The target is a MIP18 family-like domain-containing protein from Paenibacillaceae, possibly a single domain of it, and the starting design is a 92-residue minibinder.

Target sequence: MNLEDRILTALEEVLDPEVGVNIVDLGLVYEVSADENGKVKIEMTLTIPECPLADEIVEQVKKTVSQLPGVKEVDVRLVWEPRWTPARMNDRAREEIRARMSAVE

Starting design: DAQLRELRREFKRAIAFFERLARRARRAGDPRIARMAVALRRENIRHLRDFENGPYDAEARERFQLQVEEAEIDMLRLARGHRRDVERARRQ

Predicted structure:
């Protein structure tokens, strides 16, 4: 499993704190790249552009990825194009949201 | 047929869901989400009528499902905010 795949797997530990689902399953991670020197670039978005927790989420991403072997530098960029929609979620996120919705009702 | 009955049930469930979302948003003091939920409920009542009176529109169904999924996320946000408010009040 290459470094980029290991990064995506690690990012499954980072939750959107308002939704309670990890950012990978929500489809918030648009791009992950790593070069030969361990420099990692991550492009990601949020479910809303004015999220007051944006800095906290970005810092958790940096922390989580920086702990991986082979990672020397992490650059995280918040992007707003293309705009996030629920169509970007995978089946695991949809199942988790449906389960949480049953608890709220 | 079975497919058409299931689609009708899905529309009706979503319409009821948007009504609940509007009520919860009002209780949480979020009039923007409440207004949005009312508008989405009205739009989906119109979609149900269009579906019953015309040919099946796959693009309309997809938009409808995305509307529901986005609104579920809003409901989860409102529920988490309510819990935080209750916990804050207890500490005071």
């Amino acid at each position: 499993m290459n470094l980029e795949d290991r990064i995506l797997t690690a990012l499954e530990e980072v939750l959107d704190p308002e939704v309670g689902v990890n950012i990978v399953d929500l489809g918030l991670v648009y791009e992950v790249s790593a070069d030969e020197n361990g420099k990692v670039k991550i492009e990601m978005t949020l479910t809303i552009p004015e999220c007051p927790l944006a800095d906290e989420i970005v810092e958790q991403v940096k922390k989580t990825v920086s702990q991986l072997p082979g990672v020397k530098e992490v650059d995280v960029r918040l992007v707003w194009e293309p705009r996030w929609t629920p169509a970007r979620m995978n089946d695991r996120a949809r199942e988790e949201i449906r389960a949480r919705m049953s608890a709220v009702e | 047929d079975a497919q058409l009955r299931e689609l009708r049930r899905e529309f009706k469930r979503a319409i009821a869901f948007f009504e609940r979302l509007a009520r919860r948003a009002r209780r949480a003091g979020d009039p923007r989400i409440a207004r949005m939920a009312v508008a989405l409920r009205r739009e989906n009542i119109r979609h149900l009528r269009d579906f019953e009176n015309g040919p099946y529109d796959a693009e309309a169904r997809e938009r409808f499902q995305l509307q529901v999924e986005e609104a579920e996320i809003d409901m989860l946000r409102l529920a988490r905010g309510h819990r935080r408010d209750v916990e804050r009040a207890r500490r005071q």

The binder sits on the target mainly through its third helix, which runs from target Pro86 and Ala87 across Ile97, Met101 and Val104 to the loop holding Glu18. Its first helix adds contacts around target Met101, Val104 and Glu105. Every structure and binding effect described here is predicted by computation, not measured. Each variant is made from the best design so far, the incumbent, and compared with it.

## Glutamine at 76

Problem: Binder Leu76, in the third helix, rests against target Ile97, Arg100 and Met101. What does L76Q do?

Solution: Predicted affinity decreases, and leucine stays. The model finds no reliable placement for this variant, but a polar amide probably suits this largely hydrophobic patch poorly.

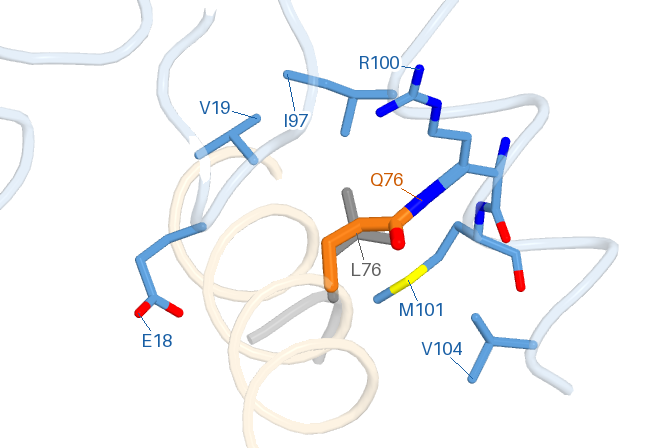
L76Q is shown near target Ile97, Arg100 and Met101, with the old side chain gray, the new one orange and target residues blue. Throughout, dashed lines are the polar contacts of just the one model drawn; the discussion ignores those that don't recur across predictions.

## Lysine at 76

Problem: How does L76K fare, putting a long, charged side chain against the same three target residues?

Solution: The modelled interaction gets weaker, so the incumbent stands. No dependable pose emerges. Burying a charge costs favorable contact with water, and target Arg100 may also repel the lysine.

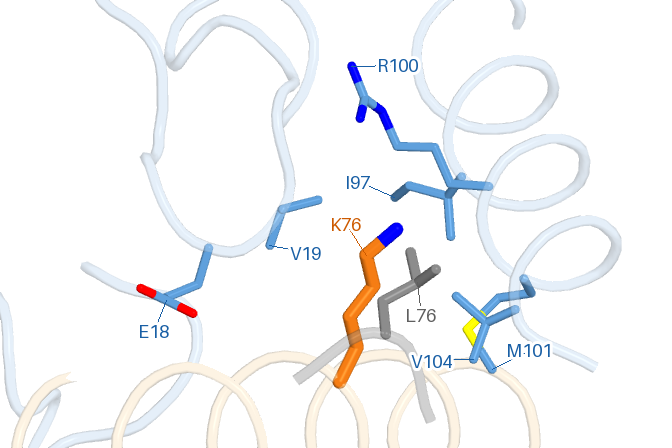
L76K appears beside target Ile97, Arg100 and Met101.

## Glutamine at 77

Problem: Binder Arg77, in the third helix, lies against target Glu18, forms a salt bridge with it and hydrogen-bonds to target Thr47. What follows from R77Q?

Solution: The variant is less likely to bind, by the model, and is set aside. Its placement is uncertain, though the shorter, neutral glutamine plausibly lacks the reach and charge that suit these target loops.

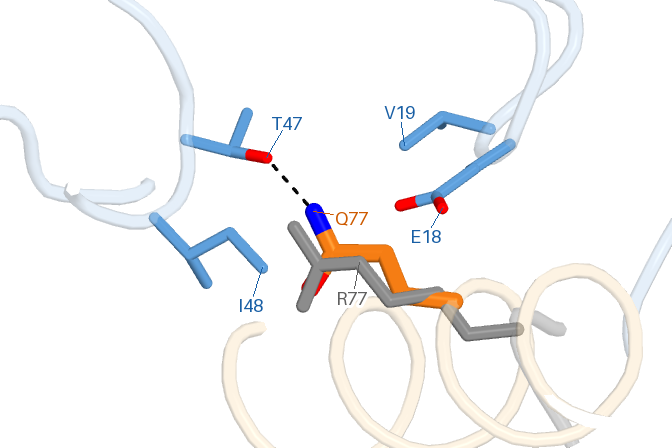
R77Q is drawn with target Glu18, Thr47 and Ile48.

## Serine at 77

Problem: What if R77S offers target Glu18 and Thr47 a small hydroxyl in place of the arginine?

Solution: Predicted affinity decreases, and arginine remains. Again there is no trustworthy pose to inspect. Serine can form hydrogen bonds, but is probably too short to span the gap.

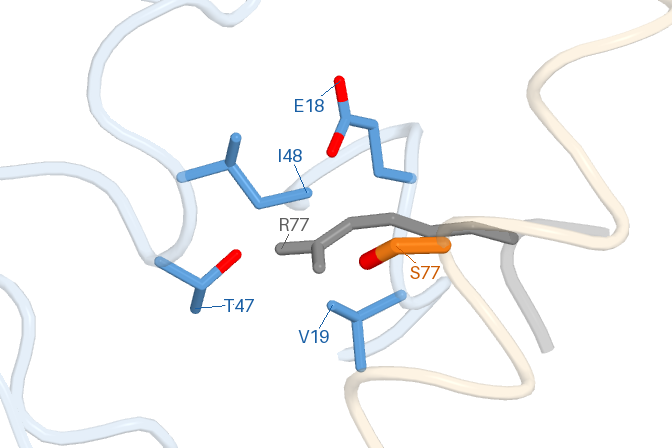
R77S is seen near target Glu18, Thr47 and Ile48.

## Glutamine at 72

Problem: Binder Glu72, in the third helix, touches target Ile97 and Met101. What happens when E72Q removes its charge while keeping its size?

Solution: The modelled interaction gets stronger, and E72Q is carried forward. Gln72 touches only target Met101. Elsewhere, binder Phe17 shifts from target Met101 to Val104, binder Ile73 and Leu76 gain target Met89 and Val19 respectively, and binder Met75 loses Val104. A neutral amide is probably easier to accommodate beside hydrophobic side chains than a carboxylate.

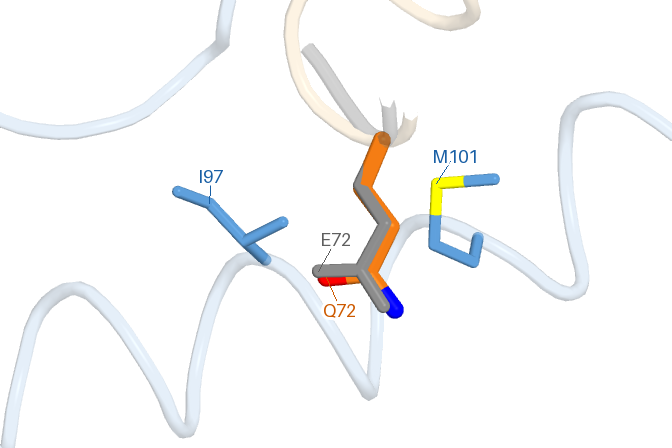
E72Q is shown with target Ile97 and Met101.

## Alanine at 13

Problem: In the incumbent, Arg13 of the binder's first helix forms a salt bridge with target Glu105. How does R13A compare?

Solution: By the model, this variant is less likely to bind, so Arg13 stays. Alanine makes no lasting target contact, binder Phe17 moves back from target Val104 to Met101, and binder Leu76 loses target Ile97. The salt bridge may help hold the neighboring packing in place.

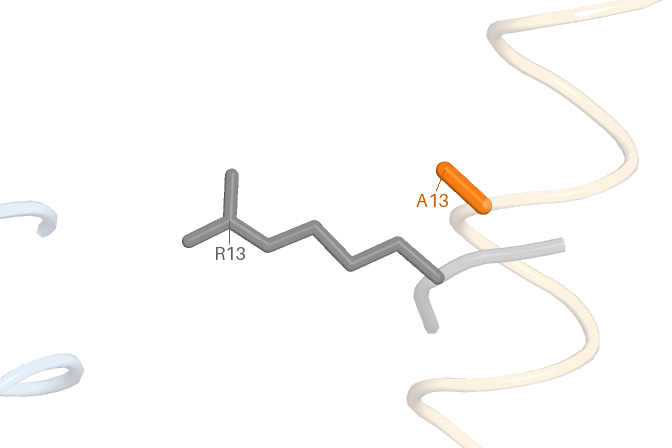
R13A is shown with the old binder overlaid on the new pose and no target residue near enough to draw.

## Glycine at 79

Problem: Binder Ala79, in the third helix, sets its methyl group against target Val104. What is the effect of A79G?

Solution: Predicted affinity decreases sharply, and alanine is retained. The model cannot place the variant with confidence. Glycine removes the methyl group and tends to destabilize helices, and either effect could contribute.

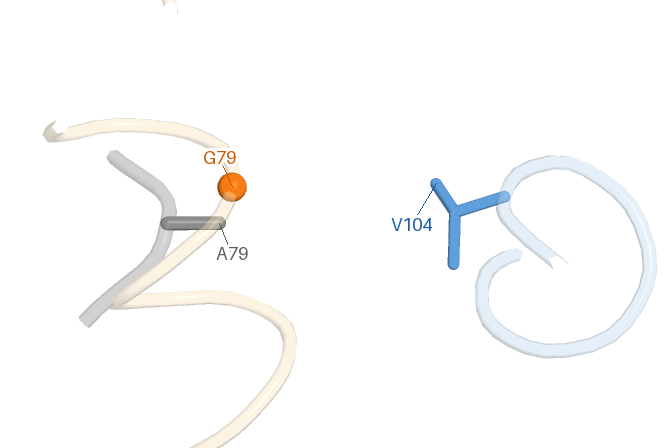
A79G appears next to target Val104.

## Glutamine at 70

Problem: Binder Glu70, in the third helix, only grazes target Pro86. What does E70Q change?

Solution: Predicted affinity increases, making E72Q+E70Q the incumbent. Gln70 settles against target Pro86, while binder Leu76 loses its contact with target Val19. Removing the charge probably makes it easier to approach the nonpolar proline ring.

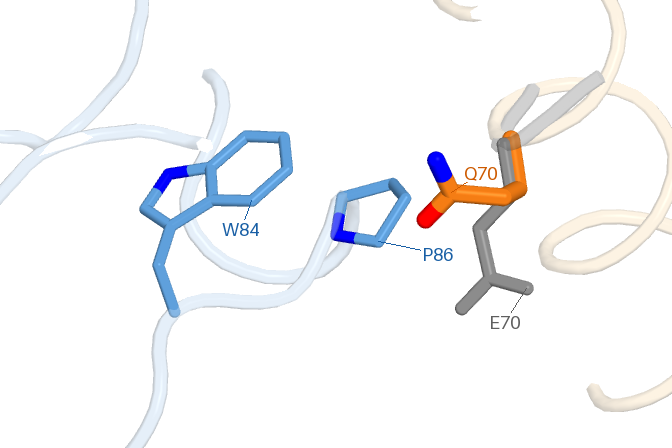
E70Q is drawn beside target Trp84 and Pro86.

## Leucine at 79

Problem: Binder Ala79 still meets target Val104. What happens when A79L enlarges that side chain?

Solution: The modelled interaction is about as strong as before, and the incumbent keeps alanine. Leu79 also touches target Val104, while binder Leu76 gains target Val19 and binder Arg84 gains target Leu53. The position seems to have room for leucine, although the added contacts bring no clear benefit.

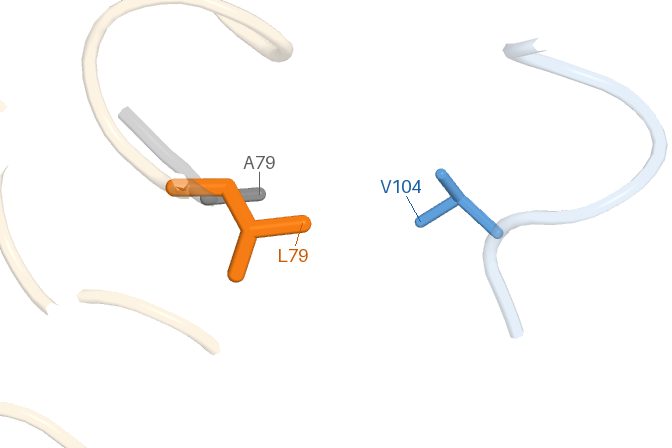
A79L is shown alongside target Val104.

## Tryptophan at 73

Problem: Binder Ile73, in the third helix, nestles among target Trp84, Pro86, Met89 and Ile97. How does the design respond to I73W?

Solution: It becomes far less likely to bind, by the model, and isoleucine stays. No reliable pose is available, but the large indole ring probably cannot fit a space bordered by so many target side chains.

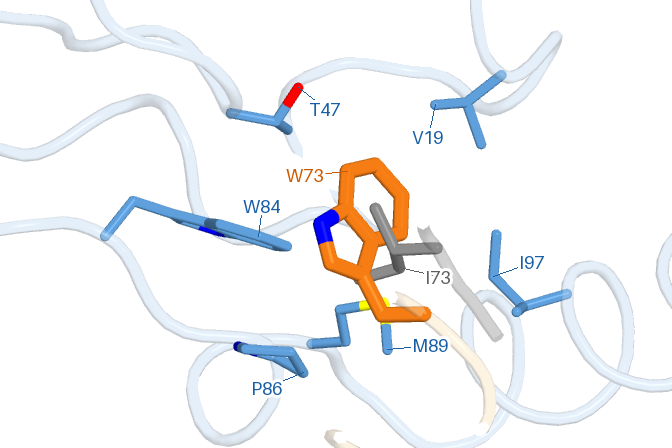
I73W is seen among target Trp84, Pro86, Met89 and Ile97.

## Tryptophan at 76

Problem: Binder Leu76 now contacts target Ile97, Arg100, Met101 and Val104. What comes of placing an aromatic ring there with L76W?

Solution: The modelled interaction gets much weaker, and the mutation is dropped. The variant has no well-defined placement. Together with the glutamine and lysine results, this suggests that the site needs leucine's size and shape as well as its hydrophobicity.

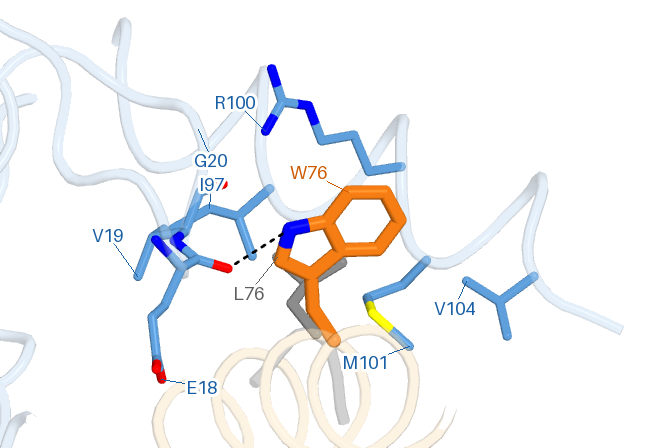
L76W appears with target Val19, Ile97, Arg100, Met101 and Val104.

## Tyrosine at 69

Problem: Binder Glu69, in the third helix, lies against target Pro86, Met89 and Arg94, forming a salt bridge with the arginine. What does E69Y do?

Solution: Predicted affinity decreases steeply, so glutamate remains. Tyr69 touches target Met89 and Arg94 and hydrogen-bonds to target Arg98, but loses Pro86 and the salt bridge. Binder Phe17 trades target Val104 for Met101, binder Arg20 pairs with target Glu105, and binder Arg80 hydrogen-bonds to the backbone of target Glu18. These gains apparently cannot replace glutamate's charge pairing and fit.

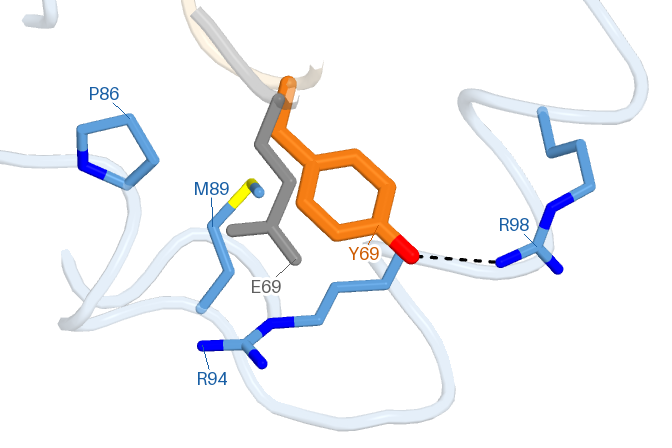
E69Y is drawn with target Pro86, Met89, Arg94 and Arg98.

## Phenylalanine at 66

Problem: Binder Leu66, early in the third helix, covers target Pro86 and Ala87. How does L66F fare?

Solution: The modelled interaction gets weaker, leaving the incumbent unchanged. Phe66 keeps target Ala87 but loses Pro86. A flat, rigid ring may follow this surface less closely than branched leucine does.

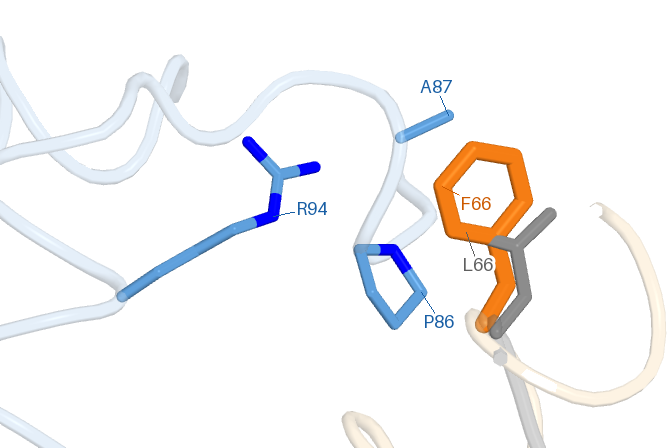
L66F is shown near target Pro86, Ala87 and Arg94.

## Phenylalanine at 69

Problem: What if E69F puts a ring with no hydroxyl where binder Glu69 meets target Pro86, Met89 and Arg94?

Solution: The model rates the variant less likely to bind, and Glu69 stays. Phe69 touches target Met89, Arg94 and Arg98, and binder Leu76 gains target Val19. Both aromatic mutations give up the Arg94 salt bridge and the Pro86 contact, a likely shared cause. The contacts do not explain why tyrosine costs more.

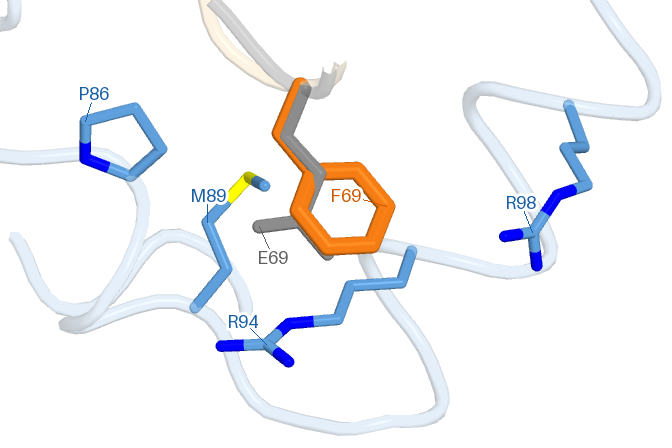
E69F appears beside target Pro86, Met89, Arg94 and Arg98.

## Alanine at 80

Problem: Binder Arg80, in the third helix, hydrogen-bonds to the backbone of target Pro17, leans on target Glu18 and lies near target Arg100. What follows from R80A?

Solution: Predicted affinity increases greatly, and E72Q+E70Q+R80A becomes the incumbent. Ala80 still touches target Glu18, binder Leu76 gains target Val19, and binder Arg84 reaches target Leu53. Relief from repulsion between the two arginines probably outweighs the lost hydrogen bond, and the smaller side chain may also let the helix seat better.

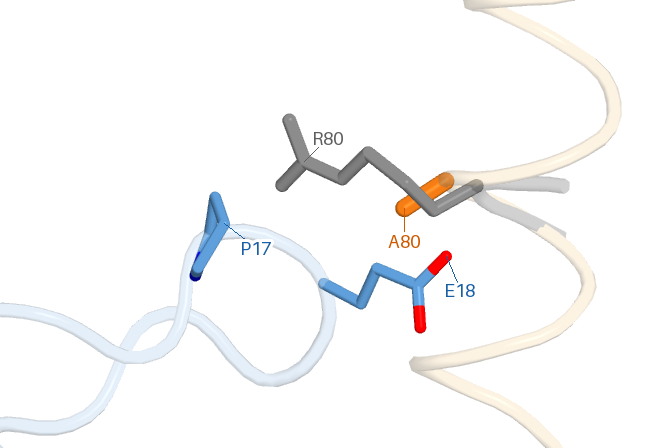
R80A is drawn next to target Pro17 and Glu18.

## Tyrosine at 77

Problem: In this incumbent, binder Arg77 rests on target Glu18 and Ile48. What is the effect of R77Y?

Solution: The modelled interaction gets far weaker, and arginine is kept. Tyr77 holds both contacts and adds target Pro52, but binder Arg13 loses its packing against target Met101, as does binder Arg84 against target Glu18. All the replacements tried here suggest a preference for a long, flexible, positive side chain near the acidic Glu18.

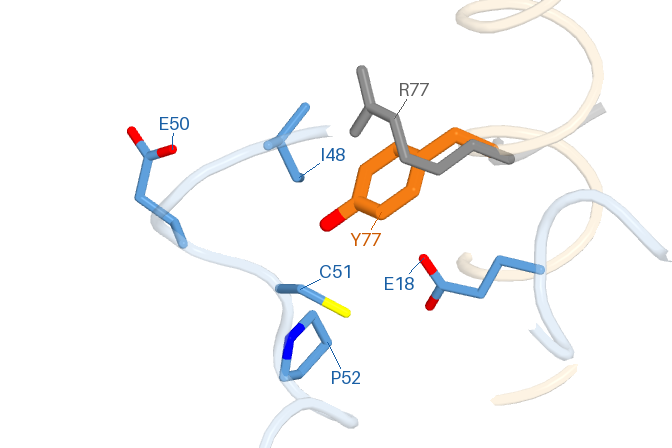
R77Y is seen with target Glu18, Ile48 and Pro52.

## Isoleucine at 81

Problem: Binder Gly81, in the third helix, just brushes target Glu18. What happens when G81I adds a branched side chain?

Solution: Predicted affinity decreases, so glycine stays. Ile81 presses against target Glu18, while binder Arg84 loses both its packing and its salt bridge with that residue. The isoleucine seems to displace a partner better suited to the glutamate.

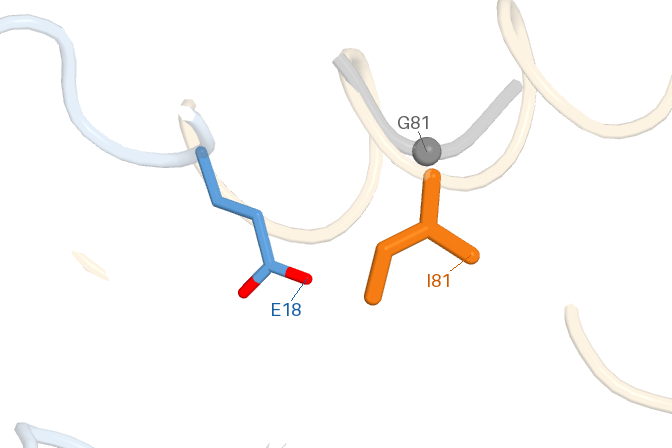
G81I is shown beside target Glu18.

## What the target wants

The best design overall carries E70Q+E72Q+R80A. By the model, it is far more likely to bind than the starting design, and its interface is predicted with confidence.

Final design: DAQLRELRREFKRAIAFFERLARRARRAGDPRIARMAVALRRENIRHLRDFENGPYDAEARERFQLQVEQAQIDMLRLAAGHRRDVERARRQ

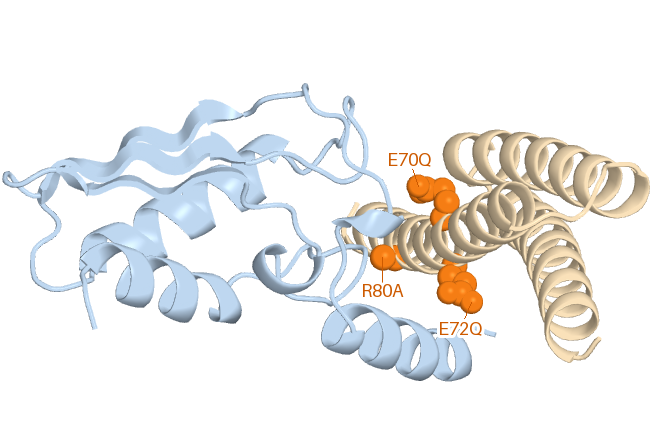
The whole final complex is shown with the target pale blue, the binder pale orange and the side chains of E70Q+E72Q+R80A as orange spheres.

The predictions favor a third helix with medium-sized aliphatic side chains at its center and leading end: binder Leu66 on target Pro86 and Ala87, binder Ile73 against target Val19, Trp84 and Ile97, and binder Leu76 across target Val19, Ile97, Arg100, Met101 and Val104. At binder position 79, alanine and leucine serve about equally well against target Val104.

Around this core, they favor charges that face an opposite charge: binder Glu69 with target Arg94, binder Arg13 with target Glu105, and binder Arg77 near target Glu18. Binder Arg84 also pairs with Glu18, though no variant tests it directly. Neutral glutamine is preferred to glutamate at binder positions 70 and 72, which face nonpolar target residues, and alanine is preferred to arginine at 80, near target Arg100.

The binder changes to avoid, on these predictions, are aromatic rings at 66, 69, 73, 76 and 77, polar or charged residues at 76, shorter neutral ones at 13 and 77, glycine at 79 and a bulky branched side chain at 81.